The target was the HTH-type transcriptional regulator HdfR from Actinomycetes.

Target sequence: MTYLDLRLVRYFTVVAAHRHFGRAAAELRIAQPSLSRQIRNLEQRLGARLIDRTPQGSRLTEAGEVFLPRANTILRAIAAATRATAQPDNHRLHRRDHHSPGHP

Starting minibinder sequence: PPSFEERLARYRRRLRRFARENGYSGSNVASFLSFVDELVAGGDFSDKVLDELFDLFPLIYRR

Predicted complex (target, then binder):
């Protein structure tokens, strides 16, 4: 079971996109205090602060800036792995976009 | 071809060795590896994903 739970990583990416915990929580359909605690949980597990609160909302720390592209790569790769497992037929033969889920 | 679990074990050994050779804290390595293990549990990921995850370690932690 993935109990770090890809949800924590996804929540981080939504907060980063909105730069505001309240708007991110609304998109995710969870209470803002719950979202804030889940981001803290992710930060504790990683051992680094990823998001700073500001009077205007939030912003990424330096660690958050380096983590964000990897967070997106991880989420895309999980989606691709799910498709590959469900449809193993020609995707491994070789296609020009073999690693397309993580396009830079 | 090696299984995902075999490839993950190889990347863990590489990271531990890298961290030891470059003076990173053992507790930071342990915390990071626990994070990776939970993130990828039950999945089957490419070497590209593993490379991205393990390249993150020196960017997050400083010696």

All structures and binding outcomes described here were predicted computationally, not measured.

The first candidate carried F45L, in a binder loop where Phe45 rested against Ala77 and Ile78 of a target helix. The result was a predicted loss relative to the starting design, which remained the incumbent. The candidate could not be placed reliably on the target. Leucine is also hydrophobic, so the position may have needed the reach or broad face of an aromatic ring.

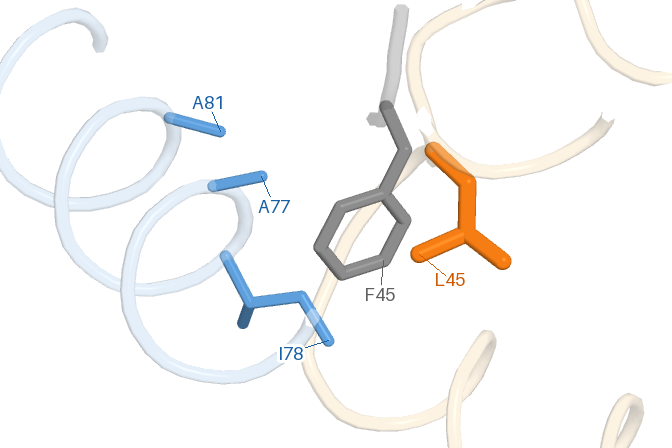
F45L is shown with target Ala77, Ile78 and Ala81, with the old side chain in gray, the new one in orange and target residues in blue. Here and below, any dashes link polar atoms that lie close in one sampled model; only those that persist from model to model count as bonds in the text.

E52Q neutralized Glu52, which formed a salt bridge from the binder's third helix to target Arg70. A predicted loss followed, and the binding arrangement became uncertain. Because glutamine is nearly the same size as glutamate, the missing negative charge was the likely cause.

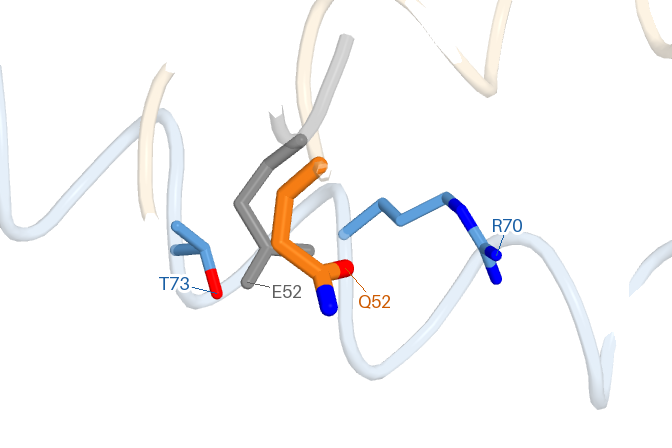
E52Q is shown beside target Arg70 and Thr73.

In the binder's second helix, N28D placed an acid at Asn28, which had no consistent contact with the target. This gave a predicted loss. No dependable model of the complex emerged, and the original contacts offered no explanation.

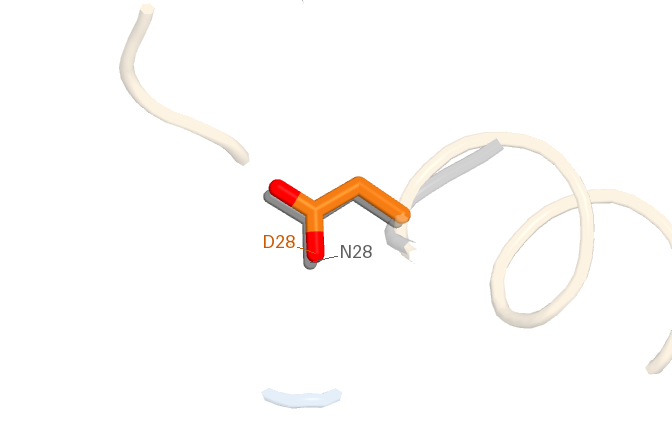
N28D is overlaid on the incumbent's pose, with no target residue near enough to draw.

The next edit, L59K, introduced a positive charge in the third helix, where binder Leu59 touched target Val66. Predicted binding was essentially unchanged, and the edit was not kept. Lys59 still met Val66, although its charge lay near the like charge of target Arg70. The hydrocarbon stem of lysine probably stood in for leucine.

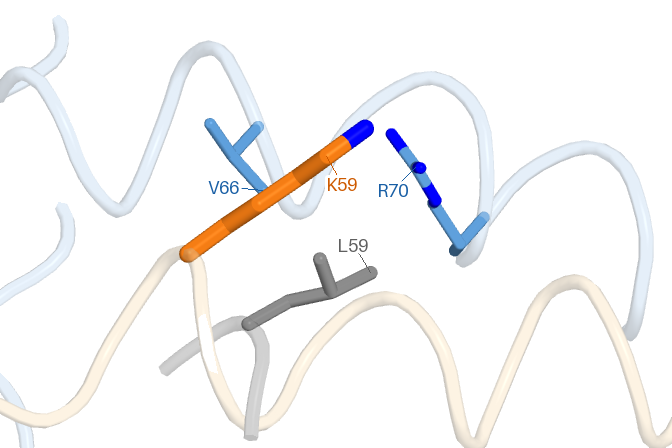
L59K appears with target Val66 and Arg70.

Binder Leu39, in the second helix, lay against target Leu4, Leu6 and Ile74 before L39E made it acidic. The candidate registered a predicted loss and had no well-defined bound position. A carboxylate among those nonpolar side chains would give up water without gaining a polar partner, which plausibly accounted for the result.

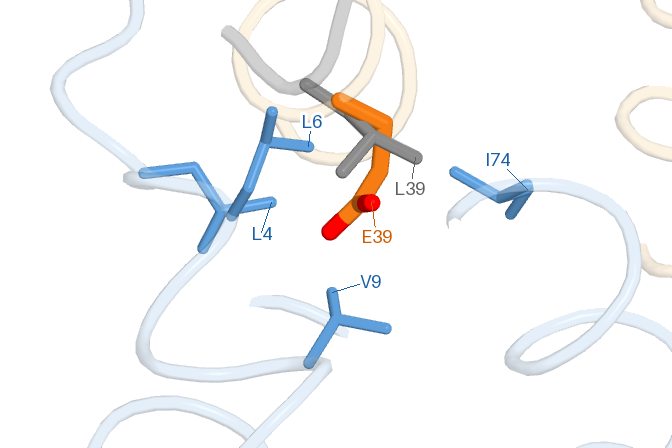
L39E is superimposed on the incumbent's pose near target Leu4, Leu6, Val9 and Ile74.

F35Q put a polar amide in place of Phe35, whose ring reached from the binder's second helix to target Leu4, Leu42, Leu46 and Phe67. The outcome was a predicted loss, with no trustworthy placement from which to read new contacts. Glutamine was presumably too polar and too slender to cover this hydrophobic patch.

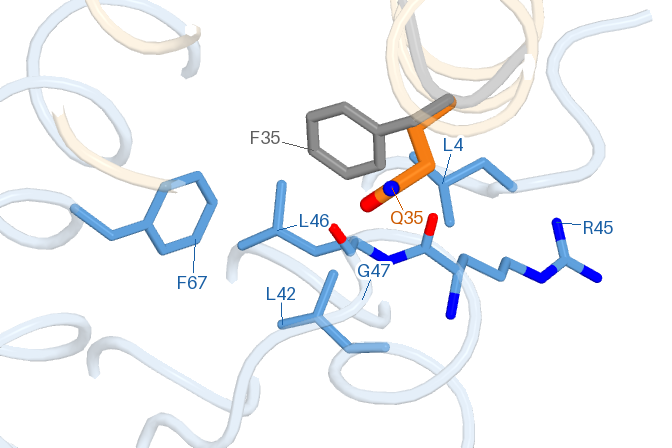
F35Q is laid onto the incumbent's pose among target Leu4, Leu42, Arg45, Leu46, Gly47 and Phe67.

On the same helix, E38L replaced binder Glu38, which made a salt bridge to target Arg45 and both touched target Leu4 and hydrogen-bonded to its backbone. A loss was predicted, and the geometry of the complex was left in doubt. Leucine could supply nonpolar contact but neither polar interaction, suggesting that those were the glutamate's main contribution.

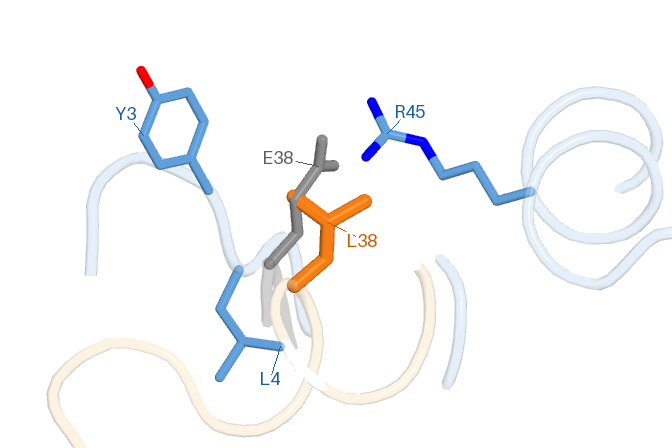
E38L is drawn with target Tyr3, Leu4 and Arg45.

Y61F removed the hydroxyl from Tyr61, a loop residue near the binder's C terminus that hydrogen-bonded to the backbone of target Leu46. It produced a predicted loss. The candidate lacked a reliable pose despite retaining the ring, which pointed to a role for the hydroxyl.

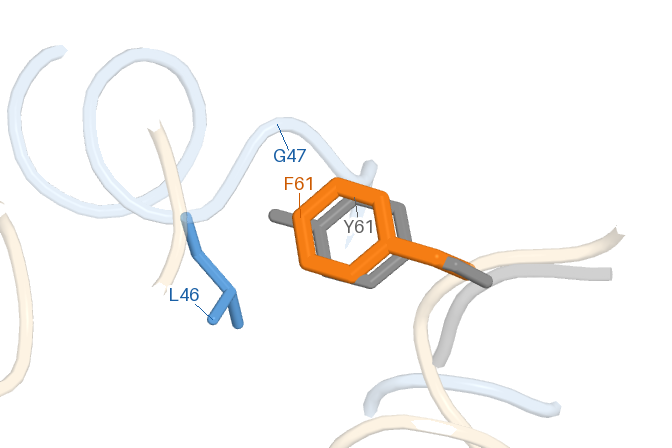
Y61F is overlaid on the incumbent's pose beside target Leu46 and Gly47.

L39F put an aromatic ring at binder Leu39, the neighbor of target Leu4, Leu6 and Ile74. The edit led to a predicted loss, and where the binder sat became unclear. Phenylalanine preserved the nonpolar character, but its larger, rigid ring may not have fitted. Together with L39E, this suggested that both shape and hydrophobicity mattered here.

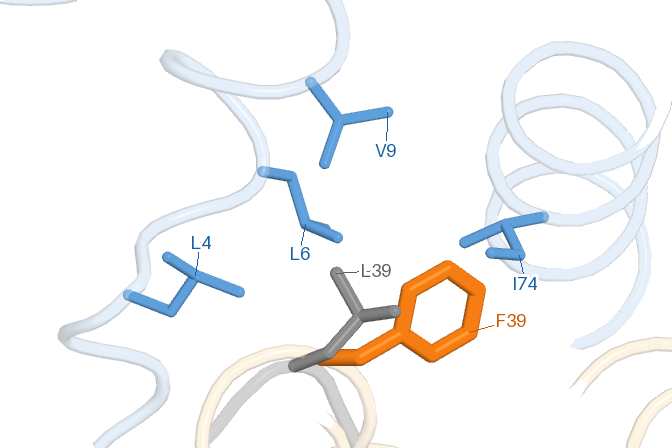
L39F is laid onto the incumbent's pose near target Leu4, Leu6, Val9 and Ile74.

Y61L exchanged binder Tyr61, with its bond to the target Leu46 backbone, for a branched aliphatic residue. This too was a predicted loss, and its contacts could not be assigned. Neither replacement for the tyrosine had a side chain capable of hydrogen bonding, so hydrophobicity alone appeared insufficient here.

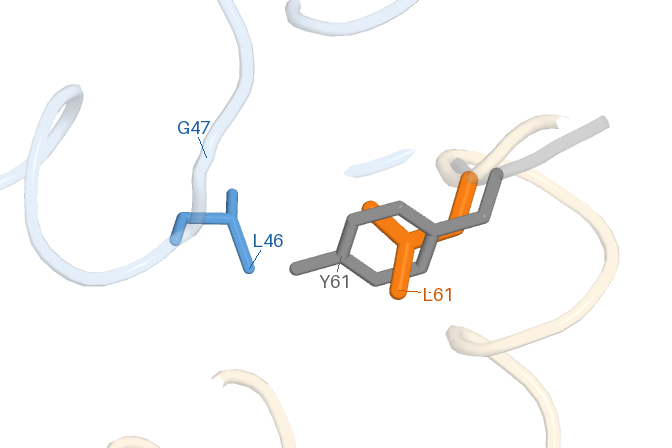
Y61L is superimposed on the incumbent's pose with target Leu46 and Gly47.

S34R installed a long, basic side chain at binder Ser34, a second-helix residue without a persistent target partner. The edit brought a predicted gain, and this candidate became the incumbent. Arg34 made no lasting contact either. Elsewhere, binder Glu52 traded its salt bridge with target Arg70 for a backbone hydrogen bond with that residue, and it now also touched and hydrogen-bonded to target Thr73. Arginine favors helices more than serine does and may have helped indirectly, but the contacts did not establish a cause.

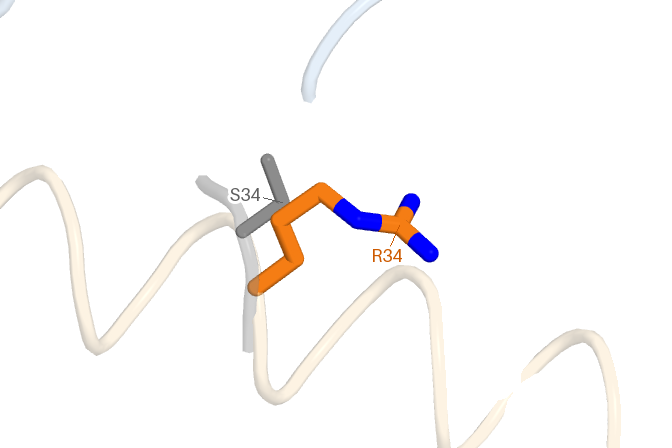
S34R is shown with no target residue within drawing distance.

With Arg34 in place, E38S shortened binder Glu38, whose contact in this incumbent was the salt bridge to target Arg45. The predicted loss was large, and no convincing bound arrangement remained. Both a nonpolar and a small polar replacement had now fared worse, consistent with a need for an acid long enough to reach the arginine.

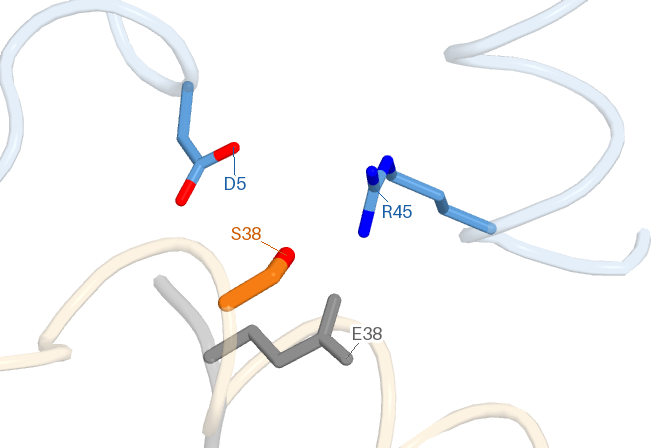
E38S appears with target Asp5 and Arg45.

G43H added a side chain at Gly43, a binder loop residue that had not engaged the target steadily. A large predicted gain made this candidate, carrying both S34R and G43H, the incumbent. His43 settled against target Leu6 and Ile78, while binder Leu53 lost its contact with target Ile74. The imidazole ring probably covered nonpolar surface that glycine had left open, bridging two target residues far apart in sequence.

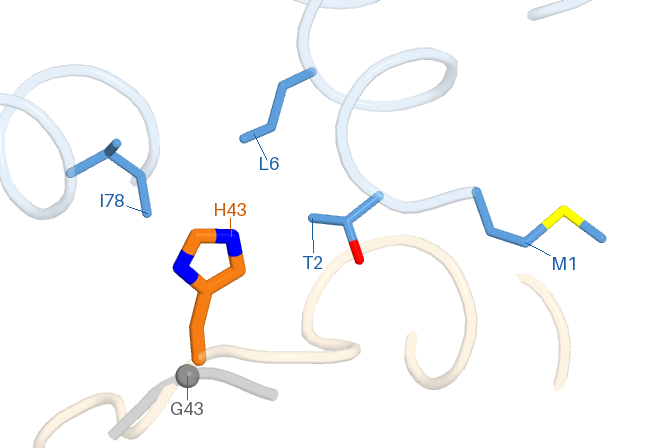
G43H is shown with target Met1, Thr2, Leu6 and Ile78.

L59W brought an indole ring to binder Leu59, which lay against target Val66. A large predicted loss resulted. Trp59 still touched Val66, and binder Phe32 gained a contact with target Leu46. However, binder Phe45 parted from target Ile74, binder Val49 from target Thr73, and binder Glu52 lost its backbone hydrogen bond to target Arg70. The bulky ring may have shifted the binder enough to loosen these more distant interactions.

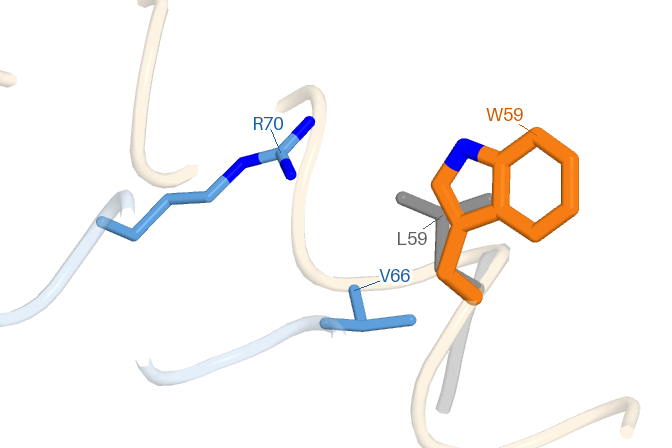
L59W is drawn beside target Val66 and Arg70.

L59K was then tried on the current incumbent, again replacing the binder leucine that met target Val66. There was no appreciable predicted change, and the incumbent stood. Lys59 touched both Val66 and target Arg70, with the two positive charges close together. The added contact may have offset some repulsion, and a flexible chain seemed easier to accommodate than tryptophan.

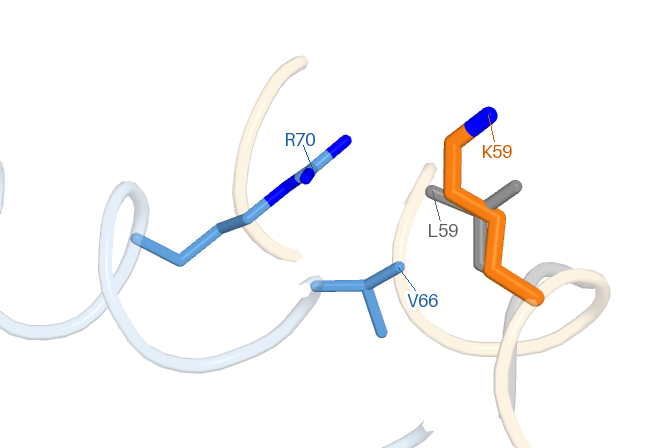
L59K is shown next to target Val66 and Arg70.

K48E reversed the charge of binder Lys48, a third-helix residue with no regular target contact. Predicted binding stayed about level, so the edit was not carried forward. Glu48 found no steady partner either, which probably explained why either charge was tolerated.

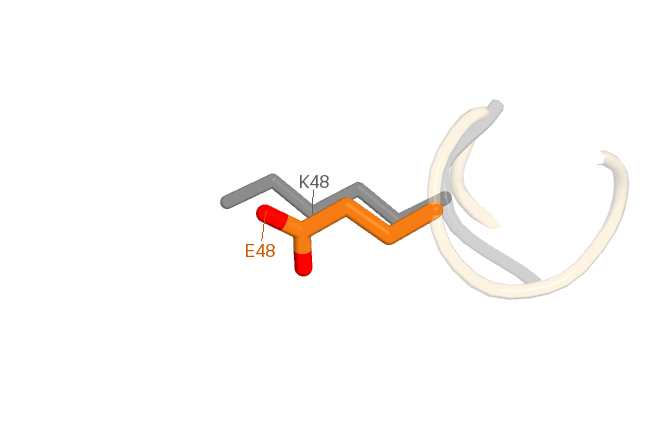
K48E appears with no target residue close enough to draw.

F45Y added a hydroxyl to binder Phe45, which in this incumbent rested on target Ile74, Ala77 and Ile78. The prediction was neutral, and phenylalanine was retained. Tyr45 met the same three residues. Set beside the loss with leucine, this suggested that the aromatic ring was what counted.

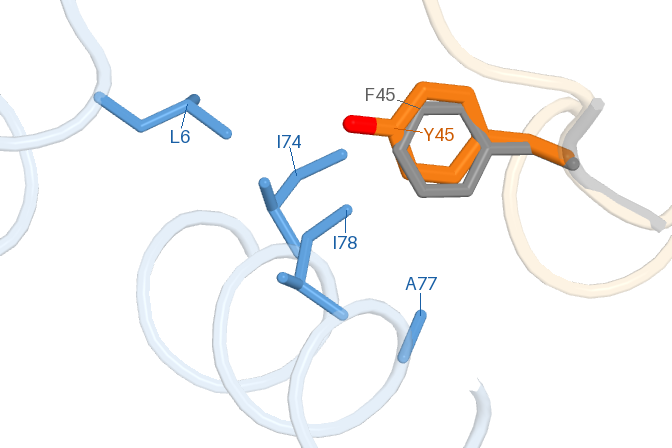
F45Y is shown among target Leu6, Ile74, Ala77 and Ile78.

The best design overall carried S34R and G43H. It showed a large predicted gain over the start, and its interface was modelled with confidence.

Final minibinder sequence: PPSFEERLARYRRRLRRFARENGYSGSNVASFLRFVDELVAGHDFSDKVLDELFDLFPLIYRR

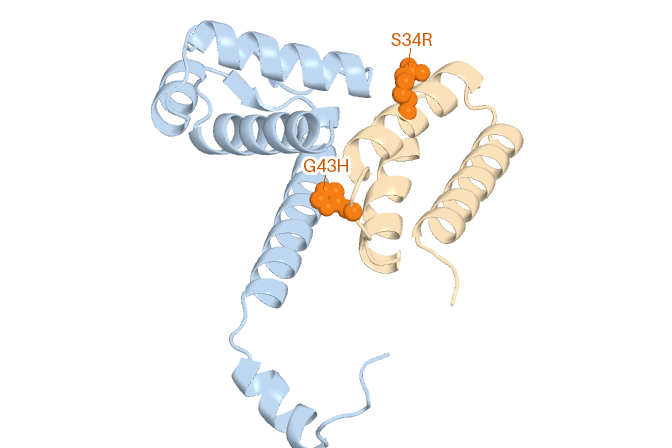
The whole final complex is shown with the target in pale blue, the binder in pale orange and the side chains introduced by S34R and G43H as orange spheres.

The predictions favored a binder that covered the target's hydrophobic helical surface with well-fitted side chains. In the final model, binder Phe35 lay on target Leu42, Arg45, Leu46 and Phe67, and binder Leu39 on target Ile74. An aromatic ring at binder position 45, either phenylalanine or tyrosine, covered target Ile74, Ala77 and Ile78, and His43 extended that coverage to target Leu6. Binder Val49, Leu56 and Ile60 added nonpolar contacts but were never varied.

Around this core, the predictions favored three polar binder residues: Glu38 facing target Arg45, Glu52 beside target Arg70 and Thr73, and Tyr61 bonding to the target Leu46 backbone. They also preferred arginine to serine at binder position 34 and asparagine to aspartate at 28, for reasons the contacts did not reveal. Lysine at 59 and glutamate at 48 were tolerated without benefit. The predictions argued against polar or charged residues at 35 and 39, larger rings at 39 and 59, leucine at 45, and removal of either interface acid or the Tyr61 hydroxyl.